Nanobody variants against an Acidithiobacillus GNAT family N-acetyltransferase

Target sequence: MHFAFAPLCRKQPRDNFQCGEAELERWIKEKALQQQKKGLSRTFALLDDEHPEVMVGFYSLSADSLSPSVFPDQFSHQYPSQYPIPAIRLVRLARHNEYKGKRIGGLLLIDALKCSVDSSKKIGVAVIVVDAKTFTAKNFYQRYGFRIFPDNSMMLWMRIKDAELTLAPITETPAL

Starting nanobody, numbered sequentially along the chain: EVQLVESGGGLVQAGGSLRLSCVASGIDLEDHTLAWYRQPPGNERDWVATIIPELTFYADSVKGRFTVSRDNAKNTLYLQMNSLEPEDTATYYCWDLKNQIWGQGTLVTVSS

Predicted structure:
């Protein structure tokens, strides 16, 4: 298998995407390109050279900002109390059912983190944030080093500089 | 107190092998994302390898020669270094992403 990431475009095979989540399936088919054209999100597809008729997975990023008050005190004390913390939000991450058990979720997350670190070299971004819809998703993000917020255990974050130290140096999609 | 302690460094001839250990105390490393870095004398720290729960990744300069593994029962991260070259001479550090801590480092010297 030879996987490659690419920005979402009209030519990619989206119509038969199946991940087991109807909202995500409908969104990638019907909304993702429209929202990208409007500047609401940026979506990146994972493709398999051996199976060009299938989108292996995707992730989407958006800009966000958060009050310092939602973070742990040790982190927030670095900033003025009313200074919005600039963030990149991982709004969606999904893999095709036929690639279950091939660790595609990890590849998607690593690329999303690398993309976020690269973006932070051009604009101010301090953290990456994600909302977990299920405990399975929460556990997945925690295994990759995301931390929960003190007052919302289903929302998670990571410092950009920690992603840069750990995951962003990874330069190639691994063979699975 | 939370600590990472590297060991296993030393002097080795070119072409030789060493195994580095990074032992954690005060935390459990199981399923942590961890990295090895190295700092050659007079230079910046360079990334060597990252291990996540499911995958390992290596810098191009060490690929095929170095292997990262973990032993959860011993709470230890390993770096197996084979076919060592003089340019591998450095202080080697482990990093734990979750707790945002470095170890103290262990010096590896490769002589020609």
């Amino acid at each position: 298998m030879h996987f490659a990431f690419a920005p979402l475009c009209r030519k990619q095979p989206r119509d038969n995407f199946q991940c087991g989540e109807a909202e995500l399936e409908r969104w990638i088919k019907e909304k993702a390109l429209q929202q990208q054209k409007k500047g609401l999100s940026r979506t990146f597809a994972l493709l398999d050279d051996e199976h060009p008729e299938v989108m292996v997975g995707f992730y989407s990023l958006s800009a966000d900002s958060l009050s310092p008050s939602v973070f742990p005190d040790q982190f927030s004390h670095q900033y003025p109390s009313q200074y919005p913390i600039p963030a990149i939000r991982l709004v969606r991450l999904a893999r095709h059912n036929e690639y279950k058990g091939k660790r595609i979720g990890g590849l998607l997350l690593i690329d999303a983190l690398k993309c976020s670190v690269d973006s932070s070299k051009k604009i101010g971004v301090a953290v990456i944030v994600v909302d977990a819809k299920t405990f399975t998703a929460k556990n997945f993000y925690q295994r990759y080093g995301f931390r929960i917020f003190p007052d919302n255990s289903m929302m998670l974050w990571m410092r950009i500089k920690d992603a840069e130290l750990t995951l962003a140096p990874i330069t190639e999609t691994p063979a699975l | 107190e939370v600590q990472l302690v590297e060991s296993g460094g030393g002097l080795v001839q070119a072409g030789g092998s060493l195994r580095l250990s990074c032992v954690a105390s005060g935390i459990d490393l199981e399923d942590h994302t961890l990295a090895w870095y190295r700092q050659p004398p007079g230079n910046e720290r360079d990334w060597v390898a990252t291990i996540i729960p499911e995958l390992t990744f290596y810098a191009d300069s060490v690929k095929g020669r170095f292997t990262v593994s973990r032993d959860n029962a011993k709470n230890t991260l390993y770096l197996q270094m084979n076919s060592l070259e003089p340019e591998d001479t450095a202080t080697y550090y482990c990093w734990d992403l979750k707790n945002q801590i470095w170890g103290q480092g262990t010096l590896v010297t490769v002589s020609s």

All structures and effects on binding described here are computed predictions, not laboratory measurements.

(1) Carrying E54G, F57V and L97A, the nanobody forms a predicted complex far less stable than that of the starting design, which remains the incumbent. In CDR2, Glu54 originally bonds to target Arg103, Arg143 and Tyr144, while Phe57 rests against target Ile110, Ile170 and Pro174. In CDR3, Leu97 lies against target Gly145, Asp162 and Thr166. All three side chains shrink and no reliable binding geometry emerges, so their separate costs are unknown.

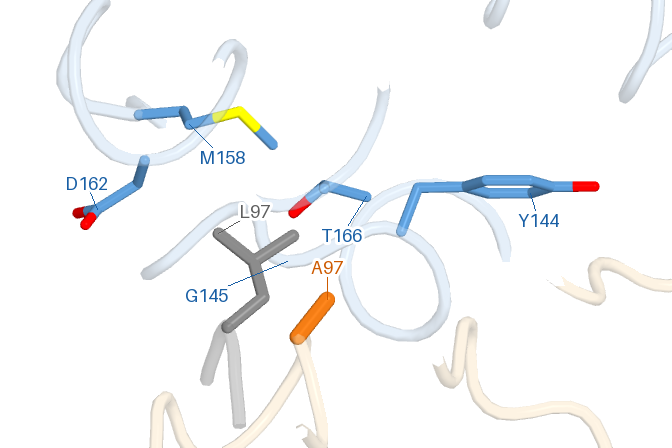
L97A near target Gly145, Asp162 and Thr166, with the old side chain in gray, the new one in orange and target residues in blue. Each close-up shows one of several predicted models, with close polar atoms joined by dashes; the description keeps to bonds found in a majority of the models.

(2) Where T33P is made in CDR1, predicted affinity climbs, and the variant becomes the incumbent. Thr33 hydrogen-bonds to the backbone of target Arg143 and touches target Thr166; proline instead sits against target Tyr144. Binder Asp31 also gains a salt bridge to Arg143. Proline's compact ring suits an aromatic neighbour and may steady the loop, apparently outweighing the lost hydrogen bond.

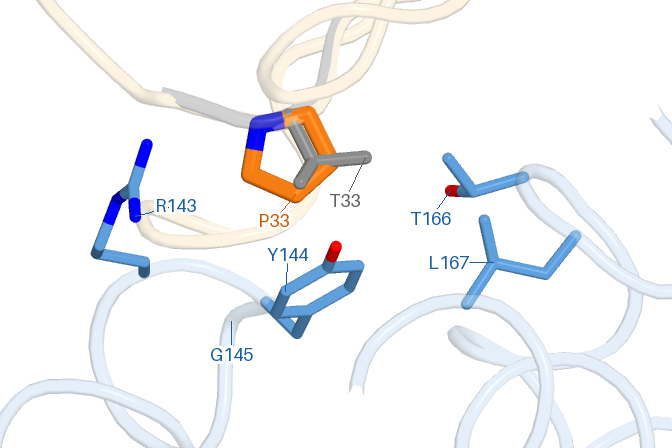
T33P with target Arg143, Tyr144 and Thr166.

(3) The L97N variant is predicted to be detrimental and is set aside. Leu97 reaches target Gly145, Met158, Asp162 and Thr166. Asparagine keeps the latter two and hydrogen-bonds to Thr166, while binder Gln100 gains contact with target Arg159. These additions probably fail to repay the lost nonpolar contact and the cost of stripping water from an amide.

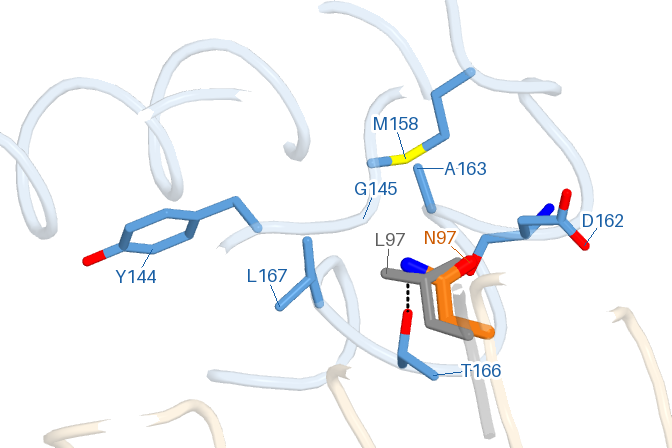
L97N with target Gly145, Met158, Asp162 and Thr166.

(4) With P53A, L97D and Q100S, the computed verdict is a severely impaired binder, and the model cannot place it with confidence. In the incumbent, CDR2 Pro53 leans on target Arg143, and CDR3 Gln100 hydrogen-bonds to target Arg147 and Asp162. Serine may be too short for those bonds, and aspartate in place of Leu97 would bring negative charge close to Asp162. Neither explanation is tested separately here.

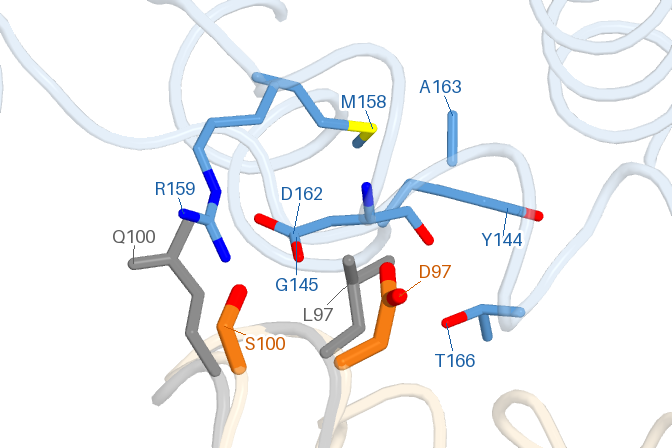
L97D and Q100S, overlaid on the earlier pose, with target Met158, Arg159, Asp162 and Thr166.

(5) Predicted binding by the Q100D variant trails that of the incumbent by a wide margin. This edit alone leaves no dependable pose. Glutamine's amide can both donate and accept hydrogen bonds, which suits its target partners Arg147 and Asp162. The shorter aspartate ordinarily cannot donate and probably repels Asp162, despite the arginines nearby.

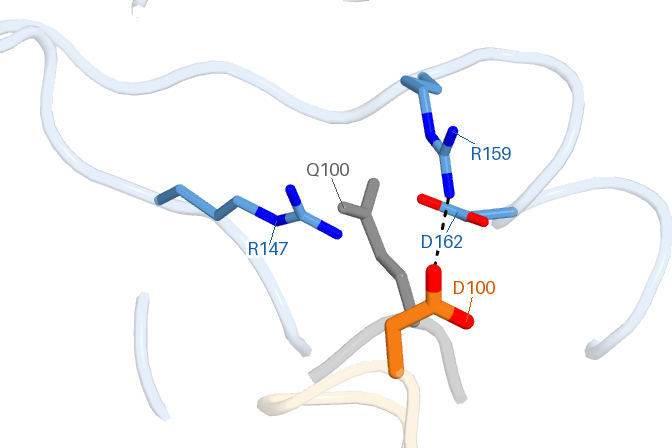
Q100D with target Arg147, Arg159 and Asp162.

(6) Carrying P33Y and E54W, the modelled complex appears much less stable than the incumbent's, and its geometry is uncertain. Pro33 had nestled against target Tyr144, and Glu54 had formed a salt bridge with target Arg103. Two large aromatic groups could crowd this surface, and tryptophan forfeits the charge pairing, but the blame cannot be divided.

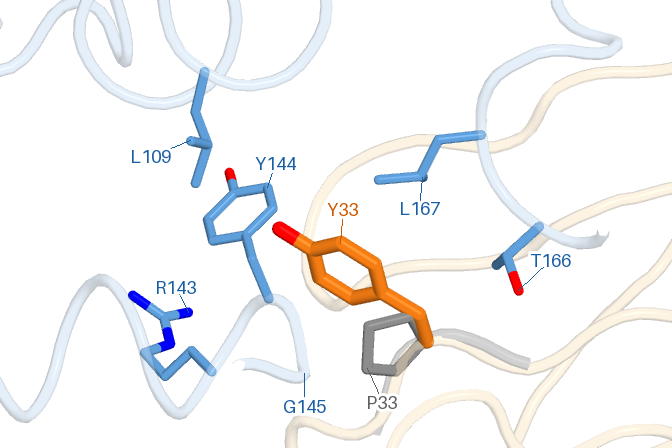
P33Y, overlaid on the earlier pose, with target Arg143, Tyr144 and Thr166.

(7) Where L29I, D31N and K98F are made, expected affinity slips, and the incumbent stands. CDR1 position 29 has no consistent target contact with either side chain. Neutral Asn31 only grazes target Arg143, with which Asp31 forms a salt bridge. In CDR3, Lys98 merely brushes the target, whereas Phe98 makes a backbone hydrogen bond to target Arg147. The lost charge pair is a plausible, though unisolated, cause.

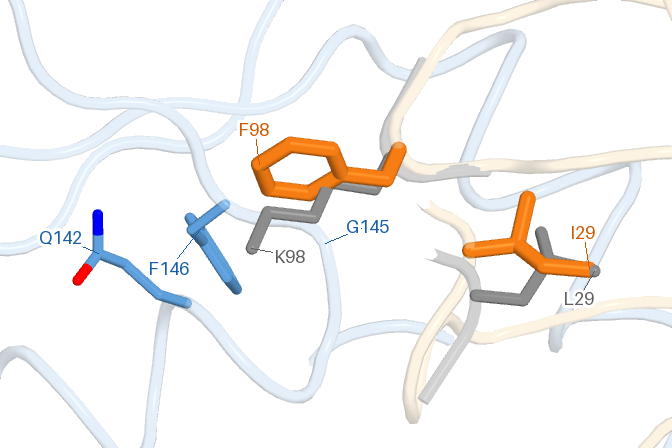
K98F and L29I with target Gln142, Gly145 and Phe146.

(8) The D31T, P33A and L55E variant is computed to be strongly detrimental and yields no trustworthy pose. The edits remove the charge that pairs with target Arg143, the ring that meets target Tyr144, and a CDR2 leucine that touches target Pro174. Glutamate would be a poor match for that nonpolar proline, although any of the three changes could contribute.

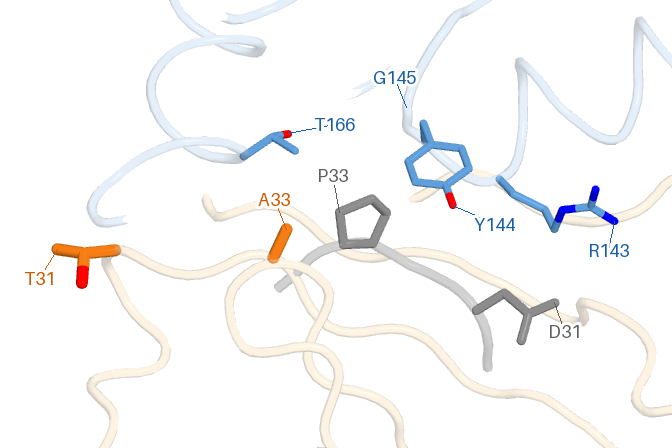
P33A and D31T with target Arg143, Tyr144 and Thr166.

(9) For D31N, L97D and Q100G, the prediction is a greatly impaired binder whose position on the target is unresolved. Asn31 cannot keep the salt bridge to target Arg143, and Gly100 has no side chain to reach target Arg147 or Asp162. As in variant 4, an acid replaces Leu97 beside Asp162. Repulsion there may be a shared problem, but both variants also lose Gln100.

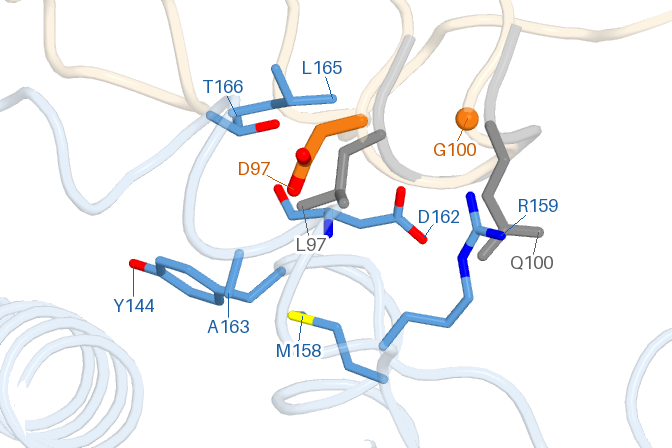
L97D and Q100G, overlaid on the earlier pose, with target Met158, Asp162 and Thr166.

(10) Modelled binding by the P33L, E54N and K98W variant falls far below that of the incumbent. Leucine replaces the proline beside target Tyr144, asparagine removes the charge facing target Arg103, and tryptophan adds bulk where lysine only skims target Gln142, Gly145 and Arg147. Without a credible pose, crowding and lost charge pairing remain conjectures.

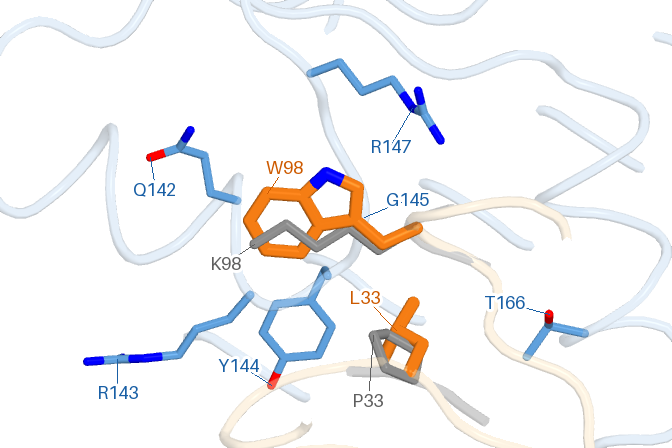
K98W and P33L with target Gln142, Tyr144, Gly145 and Arg147.

(11) Carrying P53G, E54D and Q100R, the predicted complex appears more stable, and this variant becomes the incumbent, retaining T33P. Gly53 replaces proline's contact with target Arg143 by a hydrogen bond between the two backbones. Asp54 still touches target Arg103 but trades the salt bridge for a backbone hydrogen bond to target Tyr144. Arg100 exchanges glutamine's hydrogen bonds for a salt bridge to target Asp162 and contact with target Leu165, despite approaching the like charge of target Arg159.

Elsewhere, binder Glu30 meets Arg143 and binder Leu55 gains target Gly106 and Leu107, while the Asp31 salt bridge and the contacts of framework Tyr37 with Leu165 disappear. A closer CDR2 fit and better charge pairing may both help; no edit can be credited alone.

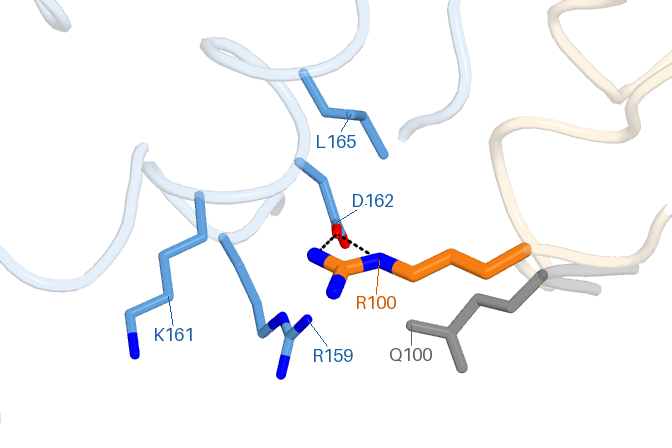
Q100R with target Arg159, Asp162 and Leu165, the old binder overlaid on the new pose.

(12) Where F57V is made, computed affinity drops sharply. Phe57 spans target Ile170 and Pro174, but valine reaches only Ile170, and the nanobody shifts. Binder Gly53 and Asp54 lose their backbone hydrogen bonds, and Glu30 leaves target Arg143. Regained bonds from binder Tyr37 and Thr50 to the target backbone do not compensate. The broad ring probably helps seat all of CDR2, and its removal may also account for part of the loss in variant 1.

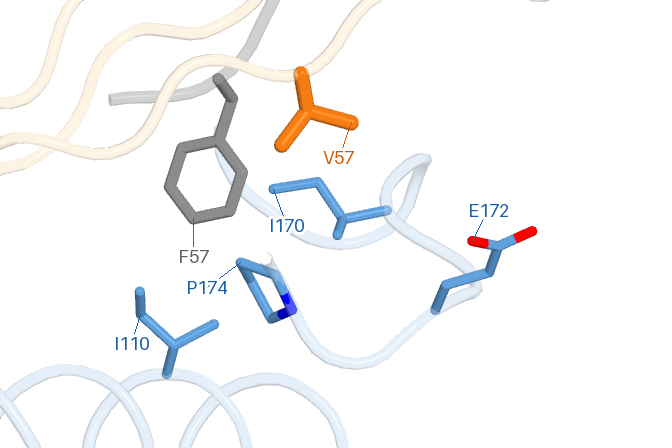
F57V with target Ile110, Ile170 and Pro174.

(13) The D31E, L55G and L97F variant is predicted to be highly detrimental. Leu55 fits against target Arg103, Gly106, Leu107 and Tyr144, whereas in the displaced pose glycine only brushes target Arg147. Position 97 moves from target Thr166 to Tyr144, position 31 leaves target Gln142 and barely reaches Leu165, and binder Phe57 loses target Pro174. Removing leucine's nonpolar bulk is a likely cause, though the larger Phe97 may also push the binder aside.

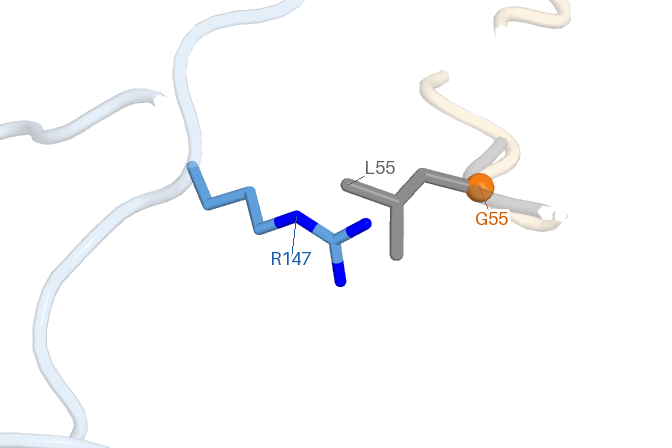
L55G with target Arg147, the old binder overlaid on the new pose.

(14) For G53S, the modelled verdict is a much weaker binder. The backbone hydrogen bond from Gly53 to target Arg143 disappears, and serine makes only glancing contact with target Tyr144. Binder Asp54 loses its backbone bond to Tyr144, Leu55 loses target Leu107, and Glu30 releases Arg143, although Asp31 and Tyr37 gain contacts. This loop arrangement appears to depend on glycine's small size or unusual backbone freedom.

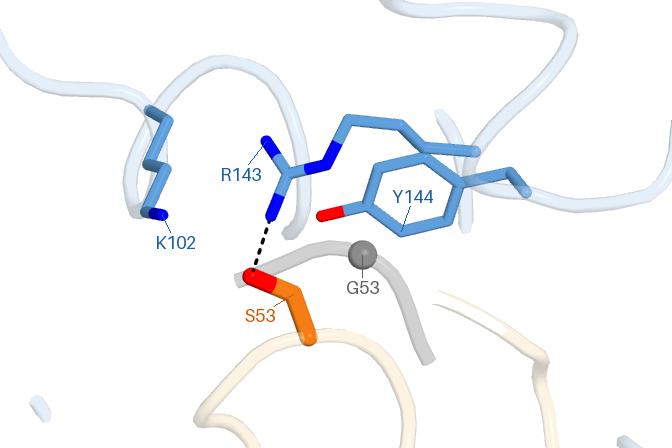
G53S with target Lys102, Arg143 and Tyr144.

(15) Predicted binding by the P33R variant lags far behind that of the incumbent. Proline lies against target Tyr144 and Gly145, while arginine instead touches and hydrogen-bonds to target Thr166. Binder Glu30 loses target Arg143, and binder Lys98 loses its contact and backbone bond with target Arg147. As with the original threonine, a polar bond here seems worth less than proline's close fit.

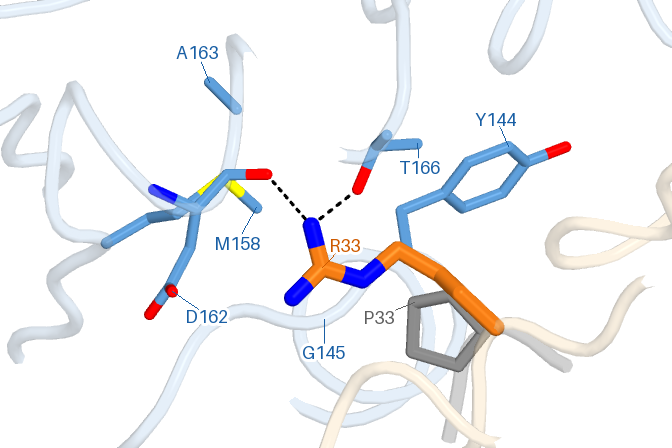
P33R with target Tyr144, Gly145 and Thr166.

(16) Carrying D31E and L34M in CDR1, the computed complex appears more stable, and both edits are kept. Position 31 touches target Gln142 before and after, and position 34 has no consistent target contact in either form, so the contacts do not explain the gain. The result does suggest that D31E was not the main liability in variant 13.

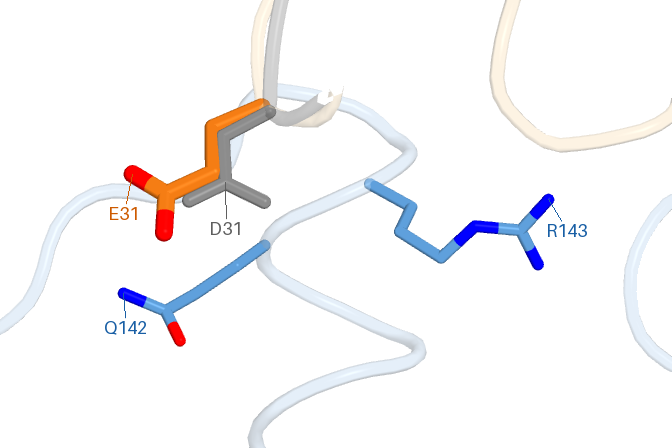
D31E with target Gln142 and Arg143.

Variant 16 is the best design overall, combining D31E, T33P, L34M, P53G, E54D and Q100R. It is predicted to bind far better than the starting nanobody, and its interface is modelled with confidence.

Final sequence: EVQLVESGGGLVQAGGSLRLSCVASGIDLEEHPMAWYRQPPGNERDWVATIIGDLTFYADSVKGRFTVSRDNAKNTLYLQMNSLEPEDTATYYCWDLKNRIWGQGTLVTVSS

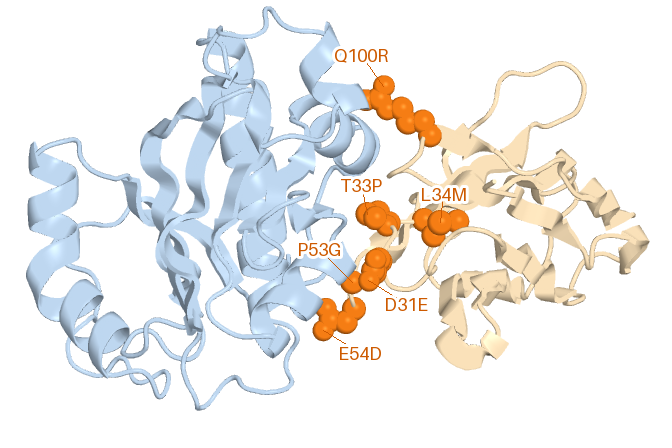
The whole final complex, with the target pale blue, the binder pale orange and side chains that differ from the start as orange spheres.

The predictions favor a close fit around target Arg143, Tyr144 and Gly145, provided by proline at binder position 33 and glycine at 53. Asp54 adds hydrogen bonds to Tyr144 and Glu30 pairs with Arg143, though neither contribution is isolated. They also favor substantial nonpolar side chains across target Leu107, Ile110, Ile170 and Pro174. Phe57 has the most direct support, accompanied by Trp47, Ile52 and Leu55.

Along the target helix bearing Asp162, Leu165 and Thr166, the preferred design has Trp95, Leu97 and a long hydrogen-bond donor at 100, with arginine pairing with Asp162. The models disfavor an acid at 100, polar replacements for Leu97, a smaller side chain at 57, serine at 53 and a long charged side chain at 33. At 33 and 97, a hydrogen bond to Thr166 is not predicted to make up for lost packing.